Mutations at the interface of a nanobody with D,D-heptose 1,7-bisphosphate phosphatase

Target, the phosphatase from Hyphomicrobiales: MSATDYAGGPALFLDRDGVVVEESHYLGRAEDVVMIPGVAEAIAEVNRLHIAVVLVTNQAGIARGYYDWSGFAAVQTEISRHLAASGARLDAVFACAYHGEGHEPYRISGHAWRKPGAGMLVAAADMLGIDLRASCLIGDTVTDLQAGRRAGLGRVTLVTTGHGALHLKEHGAALATWPEATVRADAAVAIGEWLAGR

Starting nanobody: QVQLQESGGGLVQAGGSLRLSCKASGITSSELFMTWYRQAPGKERELVALINSPGNTLTVDSVKGRFTISRDNVQNTVYLEMNNLKPEDTAVYYCNADREGELHEYWGQGTQVTVSS

Co-folded model of the target and the binder:
Amino acid sequence: MSATDYAGGPALFLDRDGVVVEESHYLGRAEDVVMIPGVAEAIAEVNRLHIAVVLVTNQAGIARGYYDWSGFAAVQTEISRHLAASGARLDAVFACAYHGEGHEPYRISGHAWRKPGAGMLVAAADMLGIDLRASCLIGDTVTDLQAGRRAGLGRVTLVTTGHGALHLKEHGAALATWPEATVRADAAVAIGEWLAGR
Amino acid sequence: QVQLQESGGGLVQAGGSLRLSCKASGITSSELFMTWYRQAPGKERELVALINSPGNTLTVDSVKGRFTISRDNVQNTVYLEMNNLKPEDTAVYYCNADREGELHEYWGQGTQVTVSS
Repeated sequence: MSATDYAGGPALFLDRDGVVVEESHYLGRAEDVVMIPGVAEAIAEVNRLHIAVVLVTNQAGIARGYYDWSGFAAVQTEISRHLAASGARLDAVFACAYHGEGHEPYRISGHAWRKPGAGMLVAAADMLGIDLRASCLIGDTVTDLQAGRRAGLGRVTLVTTGHGALHLKEHGAALATWPEATVRADAAVAIGEWLAGR
Repeated sequence: QVQLQESGGGLVQAGGSLRLSCKASGITSSELFMTWYRQAPGKERELVALINSPGNTLTVDSVKGRFTISRDNVQNTVYLEMNNLKPEDTAVYYCNADREGELHEYWGQGTQVTVSS
């Protein structure tokens, strides 16, 4: 991966759980990976347009000791296998293992990378030369969308997969006040509509 | 009623320093996610730095090493210490606050920083 390959261009930022894969509450084993239908094909389309696809994920399960980095890597390998079957790839993966209610050495409250902080998005932009204003984040929680808004992304989309239906019910009126915010059924729909409106 | 009041802007020569302040009232700043943005003439507003409730900070690359965000809980104030200022730092600087997981935001009115060469 080279920073100059994407310099000055947009990125698609994706949450993992509830967006790319079904939410399974502390996903730590490859055999538990279930891809959300249509997302791999949508990611392949983004790849063909030379738009960086960046995963940004809070991984509190590591902090809580439910799985470790090798469990995370096994899950990511399985996701990559599914994506490759559709001709898709992730260009970068950022994960935050820290959580204030975790075990040492991961017990850090409010780590700069942990969403709704913007740290993973800023780090991706620095590494790849991304124009965050031209970029989109797709998440299933309002904390995902807060991270994108703080980073100054031009679009943040709540999907109703994973935790999204509940977050829409609880926060939809407030979210509607954000001109960059949209709501879509799933990430495949969200990606297609973002690409069409570019 | 929550209010954010920026101060400390002004005209400064390149290489100089300024300290911006964002004083919160009606809310305790140590419970907030506080963010500095800036908007240069003809450009869109952009992130500069943030500090969260526990006090962890993030600063964007273009100002890293030159700008420092901090919080004084006694004064209920967030600061942006700006050193080695450059003409490209000329902008209106805005203070923003929200709580994690709550979508309501508070904005200050902005303070002008002008860096002459």

Numbering is sequential along each chain and follows no antibody scheme. Nothing here has been assayed: all structures and effects on binding are computed.

The site combines helices with a loop running from target Ser109 to Gly117. The nanobody's CDR1 and CDR2 meet this loop and the adjoining helix, CDR3 lies against target Gln146, Arg149, Arg150 and a largely nonpolar patch, and the framework reaches target Asp126 and Arg133. Every mutation is in the nanobody and is made on the running best, initially the starting design.

1. Pro54Arg and Glu105Arg replace a CDR2 proline resting on target Ser109 and a CDR3 glutamate paired with target Arg149. With both, the modelled complex seems far more loosely bound. No reliable pose emerges, but exchanging a salt bridge for two neighbouring positive charges is a plausible cause.

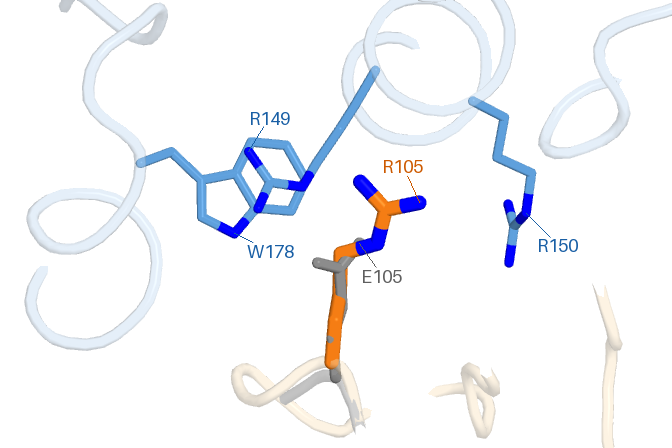
Glu105Arg, laid onto the earlier pose near target Arg149, Arg150 and Trp178, with the old side chain gray, the new one orange and target residues blue. Only one of the repeated predictions is pictured each time, with dashes for its possible hydrogen bonds; a bond that most other predictions lack is treated as absent in the text.

2. Leu58Thr alters a CDR2 residue lying against target Ala118, Gly119 and Val122, while Glu105Trp removes the charge facing target Arg149. The change is predicted to hurt binding greatly. Thr58 retains only Val122, and Trp105 touches Arg149 without a salt bridge. These losses apparently outweigh new hydrogen bonds from binder Tyr37 to target Arg150 and binder Leu103 to target Trp178.

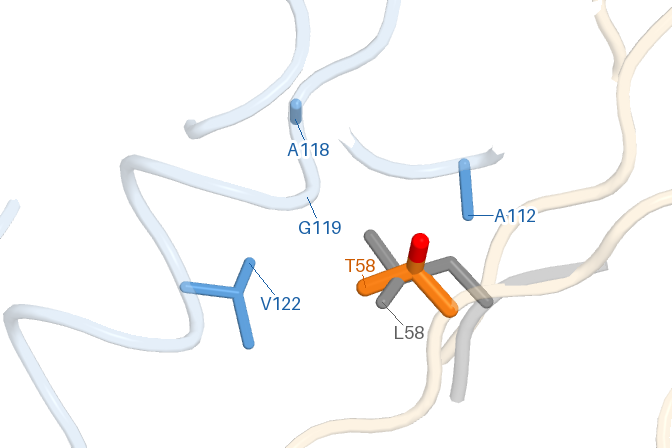
Leu58Thr beside target Ala118, Gly119 and Val122.

3. Leu58Trp enlarges the same CDR2 residue, and Leu103Asp replaces the CDR3 leucine covering target Val142, Gln146, Ala174, Leu175 and Trp178. Predicted binding strength is far below that of the running best. The pose is uncertain; tryptophan may crowd the helix, and a carboxylate is costly to bury against nonpolar groups.

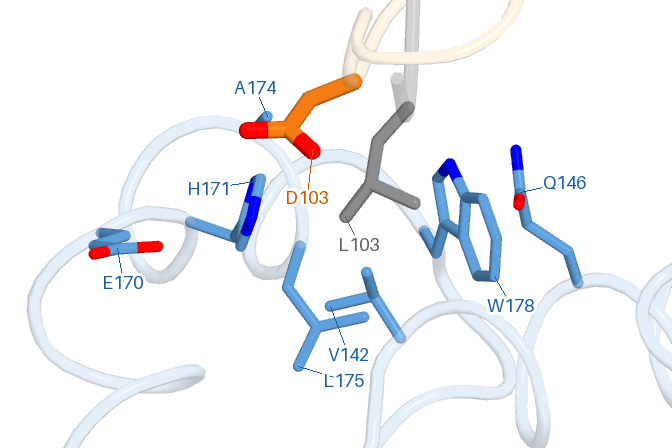
Leu103Asp, laid onto the earlier pose near target Val142, Leu175 and Trp178.

4. Gly101Phe adds a ring where the CDR3 backbone hydrogen-bonds to target Gln146, and Leu103Ile reshapes the leucine on the nonpolar patch. The modelled variant is seemingly a much weaker binder and cannot be placed with confidence. Isoleucine preserves hydrophobicity, so the difficulty may be shape, either its branching or the bulk at 101.

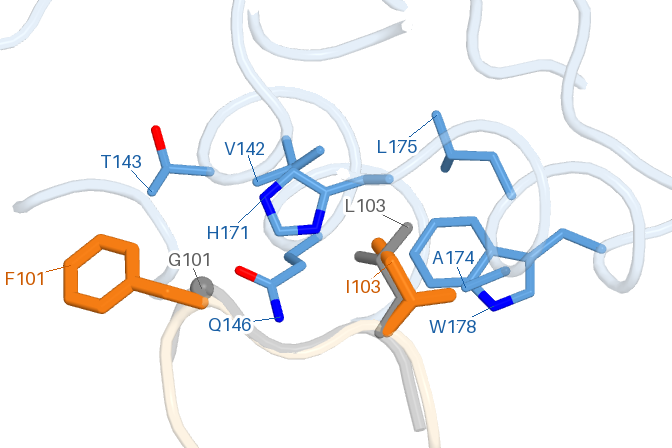
Gly101Phe and Leu103Ile near target Val142, Gln146 and Trp178.

5. Asn56His replaces a CDR2 residue hydrogen-bonded to the backbone of target Ser109 and Gly110. Arg99Glu reverses a CDR3 charge where the backbone bonds to target Gln146. The complex is predicted to be much more loosely bound. With no dependable pose the cause remains open, although a third acid alongside binder Asp98 and Glu100 could unsettle CDR3.

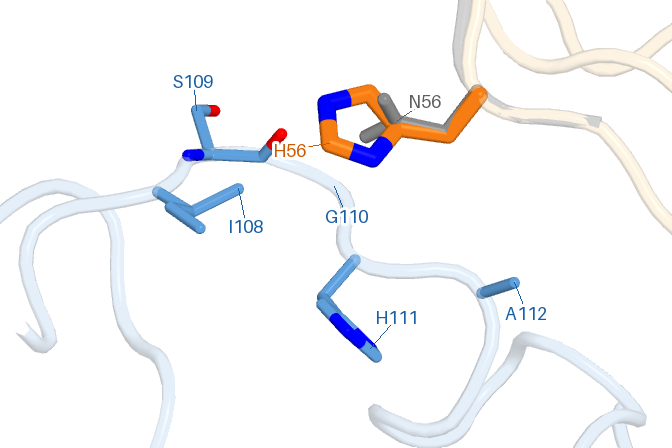
Asn56His beside target Ser109, Gly110 and His111.

6. Arg99Tyr and Gly101Val alter two residues whose backbones bond to target Gln146. Together they hurt predicted binding severely, and the model finds no convincing arrangement. Backbone bonds depend on loop conformation, which a branched residue in place of glycine may distort.

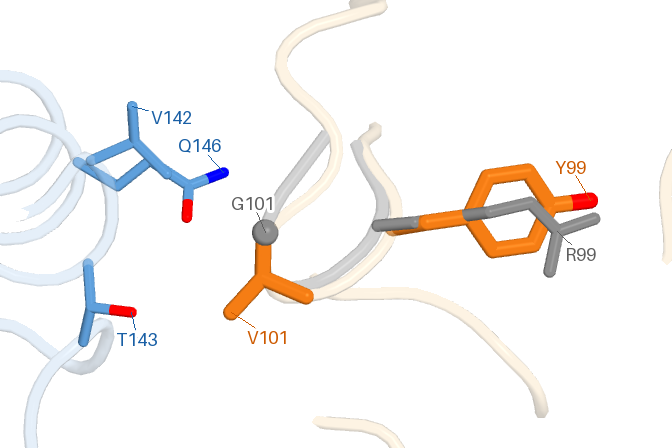
Arg99Tyr and Gly101Val near target Val142, Thr143 and Gln146.

7. Asn56Asp charges the residue bonded to target Ser109 and Gly110, while Glu102Val removes a charge from another backbone partner of target Gln146. Computed binding strength is far higher, and this variant becomes the running best. Asp56 shifts to target His111 and Ala112, hydrogen-bonding to the latter's backbone, and Val102 keeps the Gln146 bond. Binder Asn52 gains contacts with target Gly110 and His111, and binder Leu50 with target Arg150. CDR2 may be better seated, though the two mutations' contributions cannot be separated.

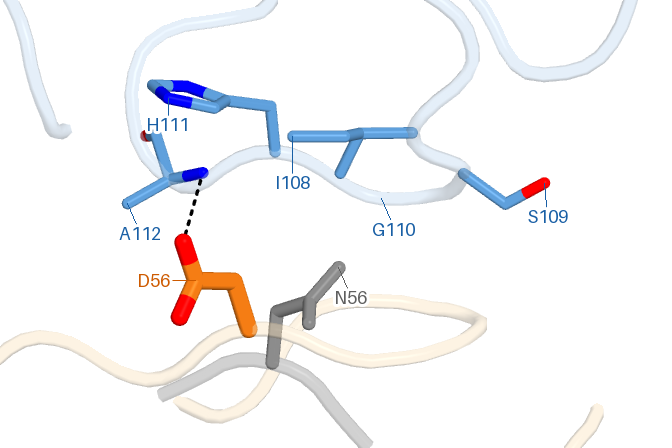
Asn56Asp beside target Gly110, His111 and Ala112.

8. Phe33Tyr adds a hydroxyl to the CDR1 ring lying on target Pro116 and Arg150, and Pro54Gly removes the ring touching target Ser109. The modelled variant is a stronger binder, and both mutations are carried forward. Tyr33 keeps the same partners, while Gly54 only grazes target Ser109 and Gly110. The contacts do not explain the gain; glycine may let CDR2 relax.

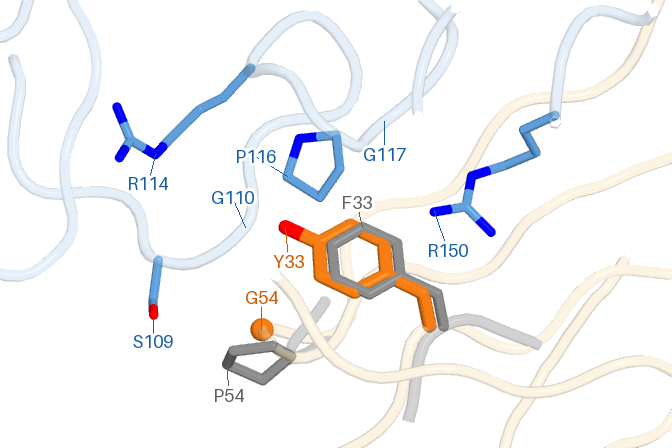
Phe33Tyr and Pro54Gly near target Ser109, Gly110, Pro116 and Arg150.

9. Gly101Pro alone changes the glycine bonded to target Gln146. The computed complex seems far more loosely bound and has no trustworthy pose. Proline restricts the backbone and lacks an amide hydrogen. Taken with the phenylalanine and valine variants, this suggests a need for glycine's small size or conformational freedom.

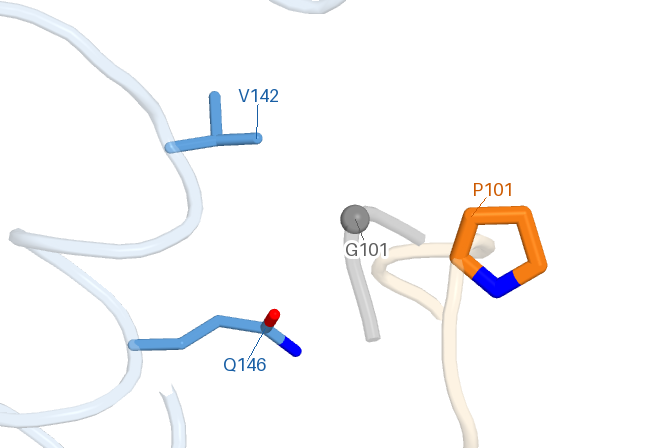
Gly101Pro near target Val142 and Gln146.

10. Tyr33Trp enlarges the ring on target Pro116 and Arg150, and Leu58Val shortens the side chain on target Ala118, Gly119 and Val122. The change is predicted to hurt binding. Trp33 trades Pro116 for Gly117, and Val58 trades Ala118 for Ala112. Binder Thr35 and Tyr37 lose the hydrogen bonds they make to target Arg150 in the running best, which may account for the decline.

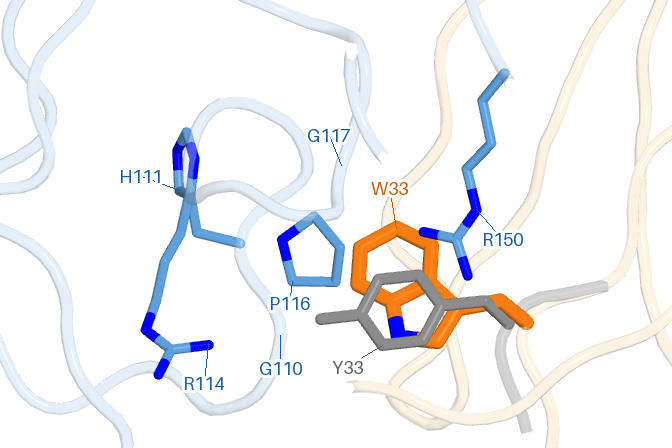
Tyr33Trp near target Pro116, Gly117 and Arg150.

11. Tyr33His alone puts a smaller, more polar ring against target Pro116 and Arg150. Predicted binding strength falls far below that of the running best. His33 still touches both, but binder Tyr37 loses its bond to the Arg150 backbone. A six-membered aromatic ring probably fills this space better and supports the neighbouring contacts.

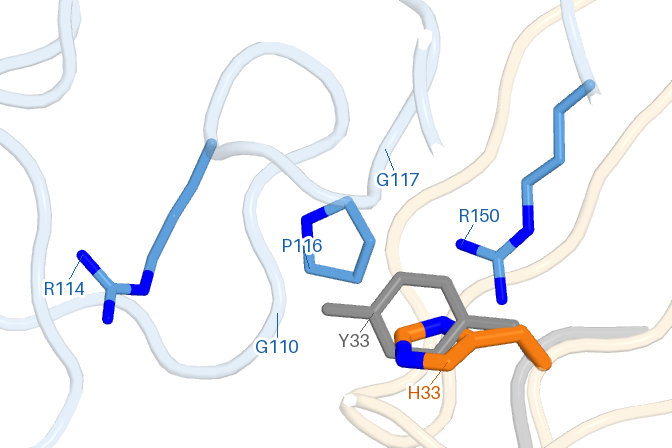
Tyr33His near target Pro116 and Arg150.

12. Asn52Thr replaces a CDR2 residue that touches target Gly110 and bonds to the backbone of Gly110 and His111. The modelled variant is seemingly a stronger binder and becomes the running best. Thr52 gives up the His111 bond, keeps that to Gly110 and adds packing on target Ala112. Its hydroxyl and methyl groups may suit this partly nonpolar loop better than an amide does.

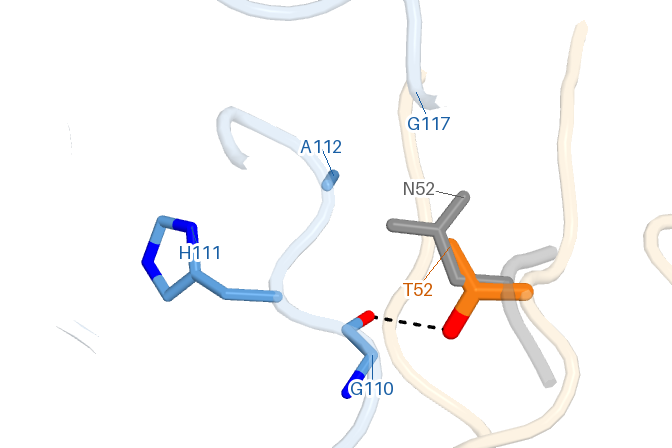
Asn52Thr beside target Gly110, His111 and Ala112.

13. Val102Asp restores a charge at a backbone partner of target Gln146, and Leu103Tyr enlarges the leucine on the nonpolar patch. The complex is expected to be much more loosely bound. Asp102 scarcely reaches Gln146, and Tyr103 keeps only target Ala174 and Trp178, with a backbone bond to the latter. Binder Leu58 gains target Ala112, but binder Thr35 and Tyr37 lose contacts with target Arg150, and binder Arg45 its bond to target Arg133. A displaced CDR3 may be shifting the whole nanobody.

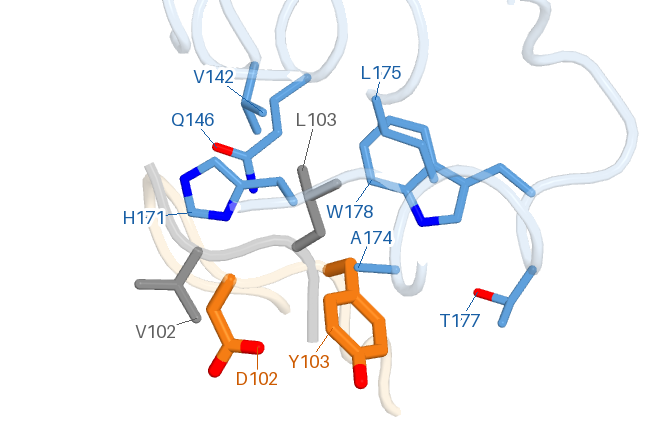
Val102Asp and Leu103Tyr near target Gln146, Ala174 and Trp178.

14. Gly54Phe adds bulk where CDR2 brushes target Ser109 and Gly110. Glu100Leu replaces a glutamate that now forms a salt bridge with target Arg114 and touches target Pro116 and Thr143. The pair greatly hurts predicted binding, leaving the pose unresolved. Leucine cannot replace the ion pair, and phenylalanine may constrain CDR2.

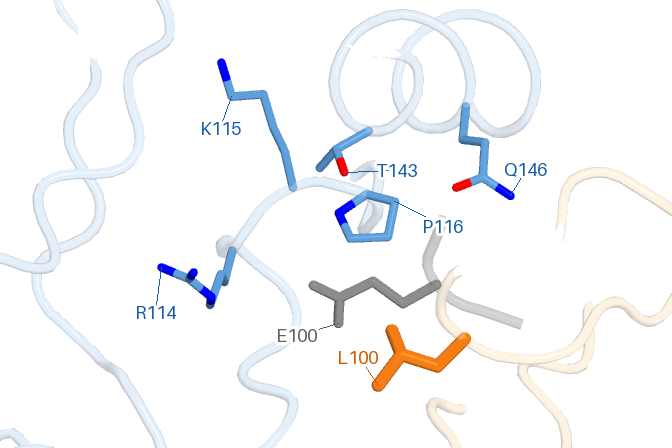
Glu100Leu near target Arg114, Pro116 and Thr143.

15. Tyr33Leu removes the ring on target Pro116 and Arg150, while Leu58Phe introduces one at target Ala118, Gly119 and Val122. Computed binding strength is far lower than for the running best. Leu33 loses Pro116 and Phe58 loses Ala118. Binder Thr35 and Leu50 also lose contacts with target Arg150, and binder Asp56 its packing on target Ala112, suggesting that hydrophobicity without the matching shape is insufficient.

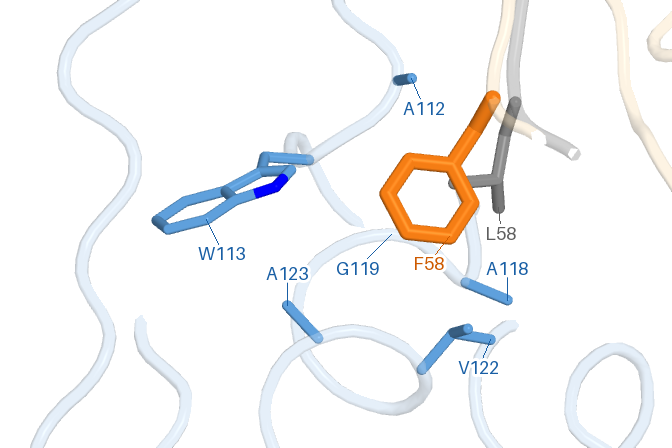
Leu58Phe beside target Ala118, Gly119 and Val122.

16. Val102Met lengthens a residue whose backbone bonds to target Gln146, and Leu103Ser shrinks the leucine spanning the nonpolar patch. The modelled variant appears to be a much weaker binder, with no credible pose. Serine probably leaves the patch uncovered, though methionine may also contribute.

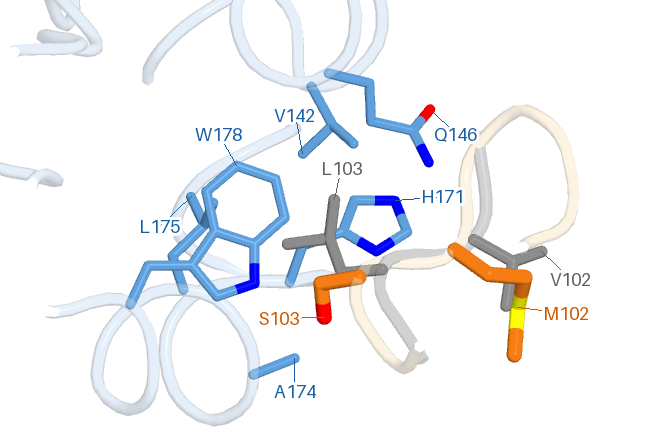
Val102Met and Leu103Ser near target Val142, Gln146, Leu175 and Trp178.

The best design overall is variant 12, carrying Phe33Tyr, Asn52Thr, Pro54Gly, Asn56Asp and Glu102Val. Its interface is modelled with confidence, and it is predicted to bind far more strongly than the starting nanobody.

Final nanobody: QVQLQESGGGLVQAGGSLRLSCKASGITSSELYMTWYRQAPGKERELVALITSGGDTLTVDSVKGRFTISRDNVQNTVYLEMNNLKPEDTAVYYCNADREGVLHEYWGQGTQVTVSS

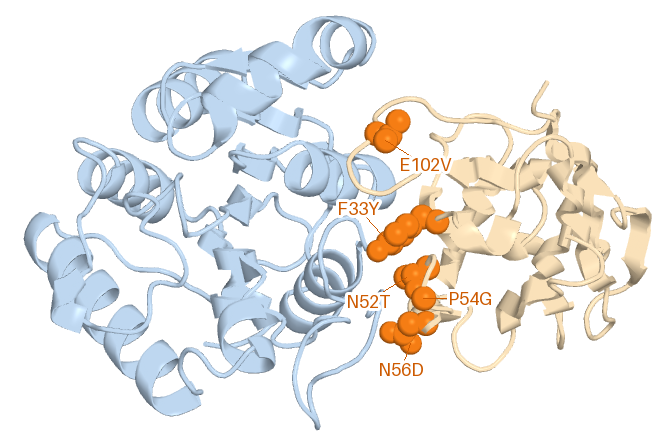
The final complex, with the target pale blue, the nanobody pale orange and the side chains that differ from the start as orange spheres.

Against this target, the predictions favor a CDR3 whose backbone at 99, 101 and 102 bonds to target Gln146, with glycine at 101, valine tolerated at 102 and leucine at 103 covering the nonpolar patch. Acidic binder residues 98, 100 and 105 pair with target Arg150, Arg114 and Arg149, respectively. Tyrosine at 33 lies on target Pro116 and Arg150, and binder Thr35, Tyr37 and Leu50 complete the surroundings of that arginine. In CDR2, compact residues (Thr52, Gly54 and Asp56) are favored along the target loop, with leucine at 58 against the helix.

The predictions argue against proline or bulk at 101, histidine at 33, loss of the acids at 100 and 105, and reshaping either Leu58 or Leu103. Only Gly101Pro, Tyr33His and Asn52Thr are tested singly, so the other preferences rest on paired mutations or modelled contacts and are less certain.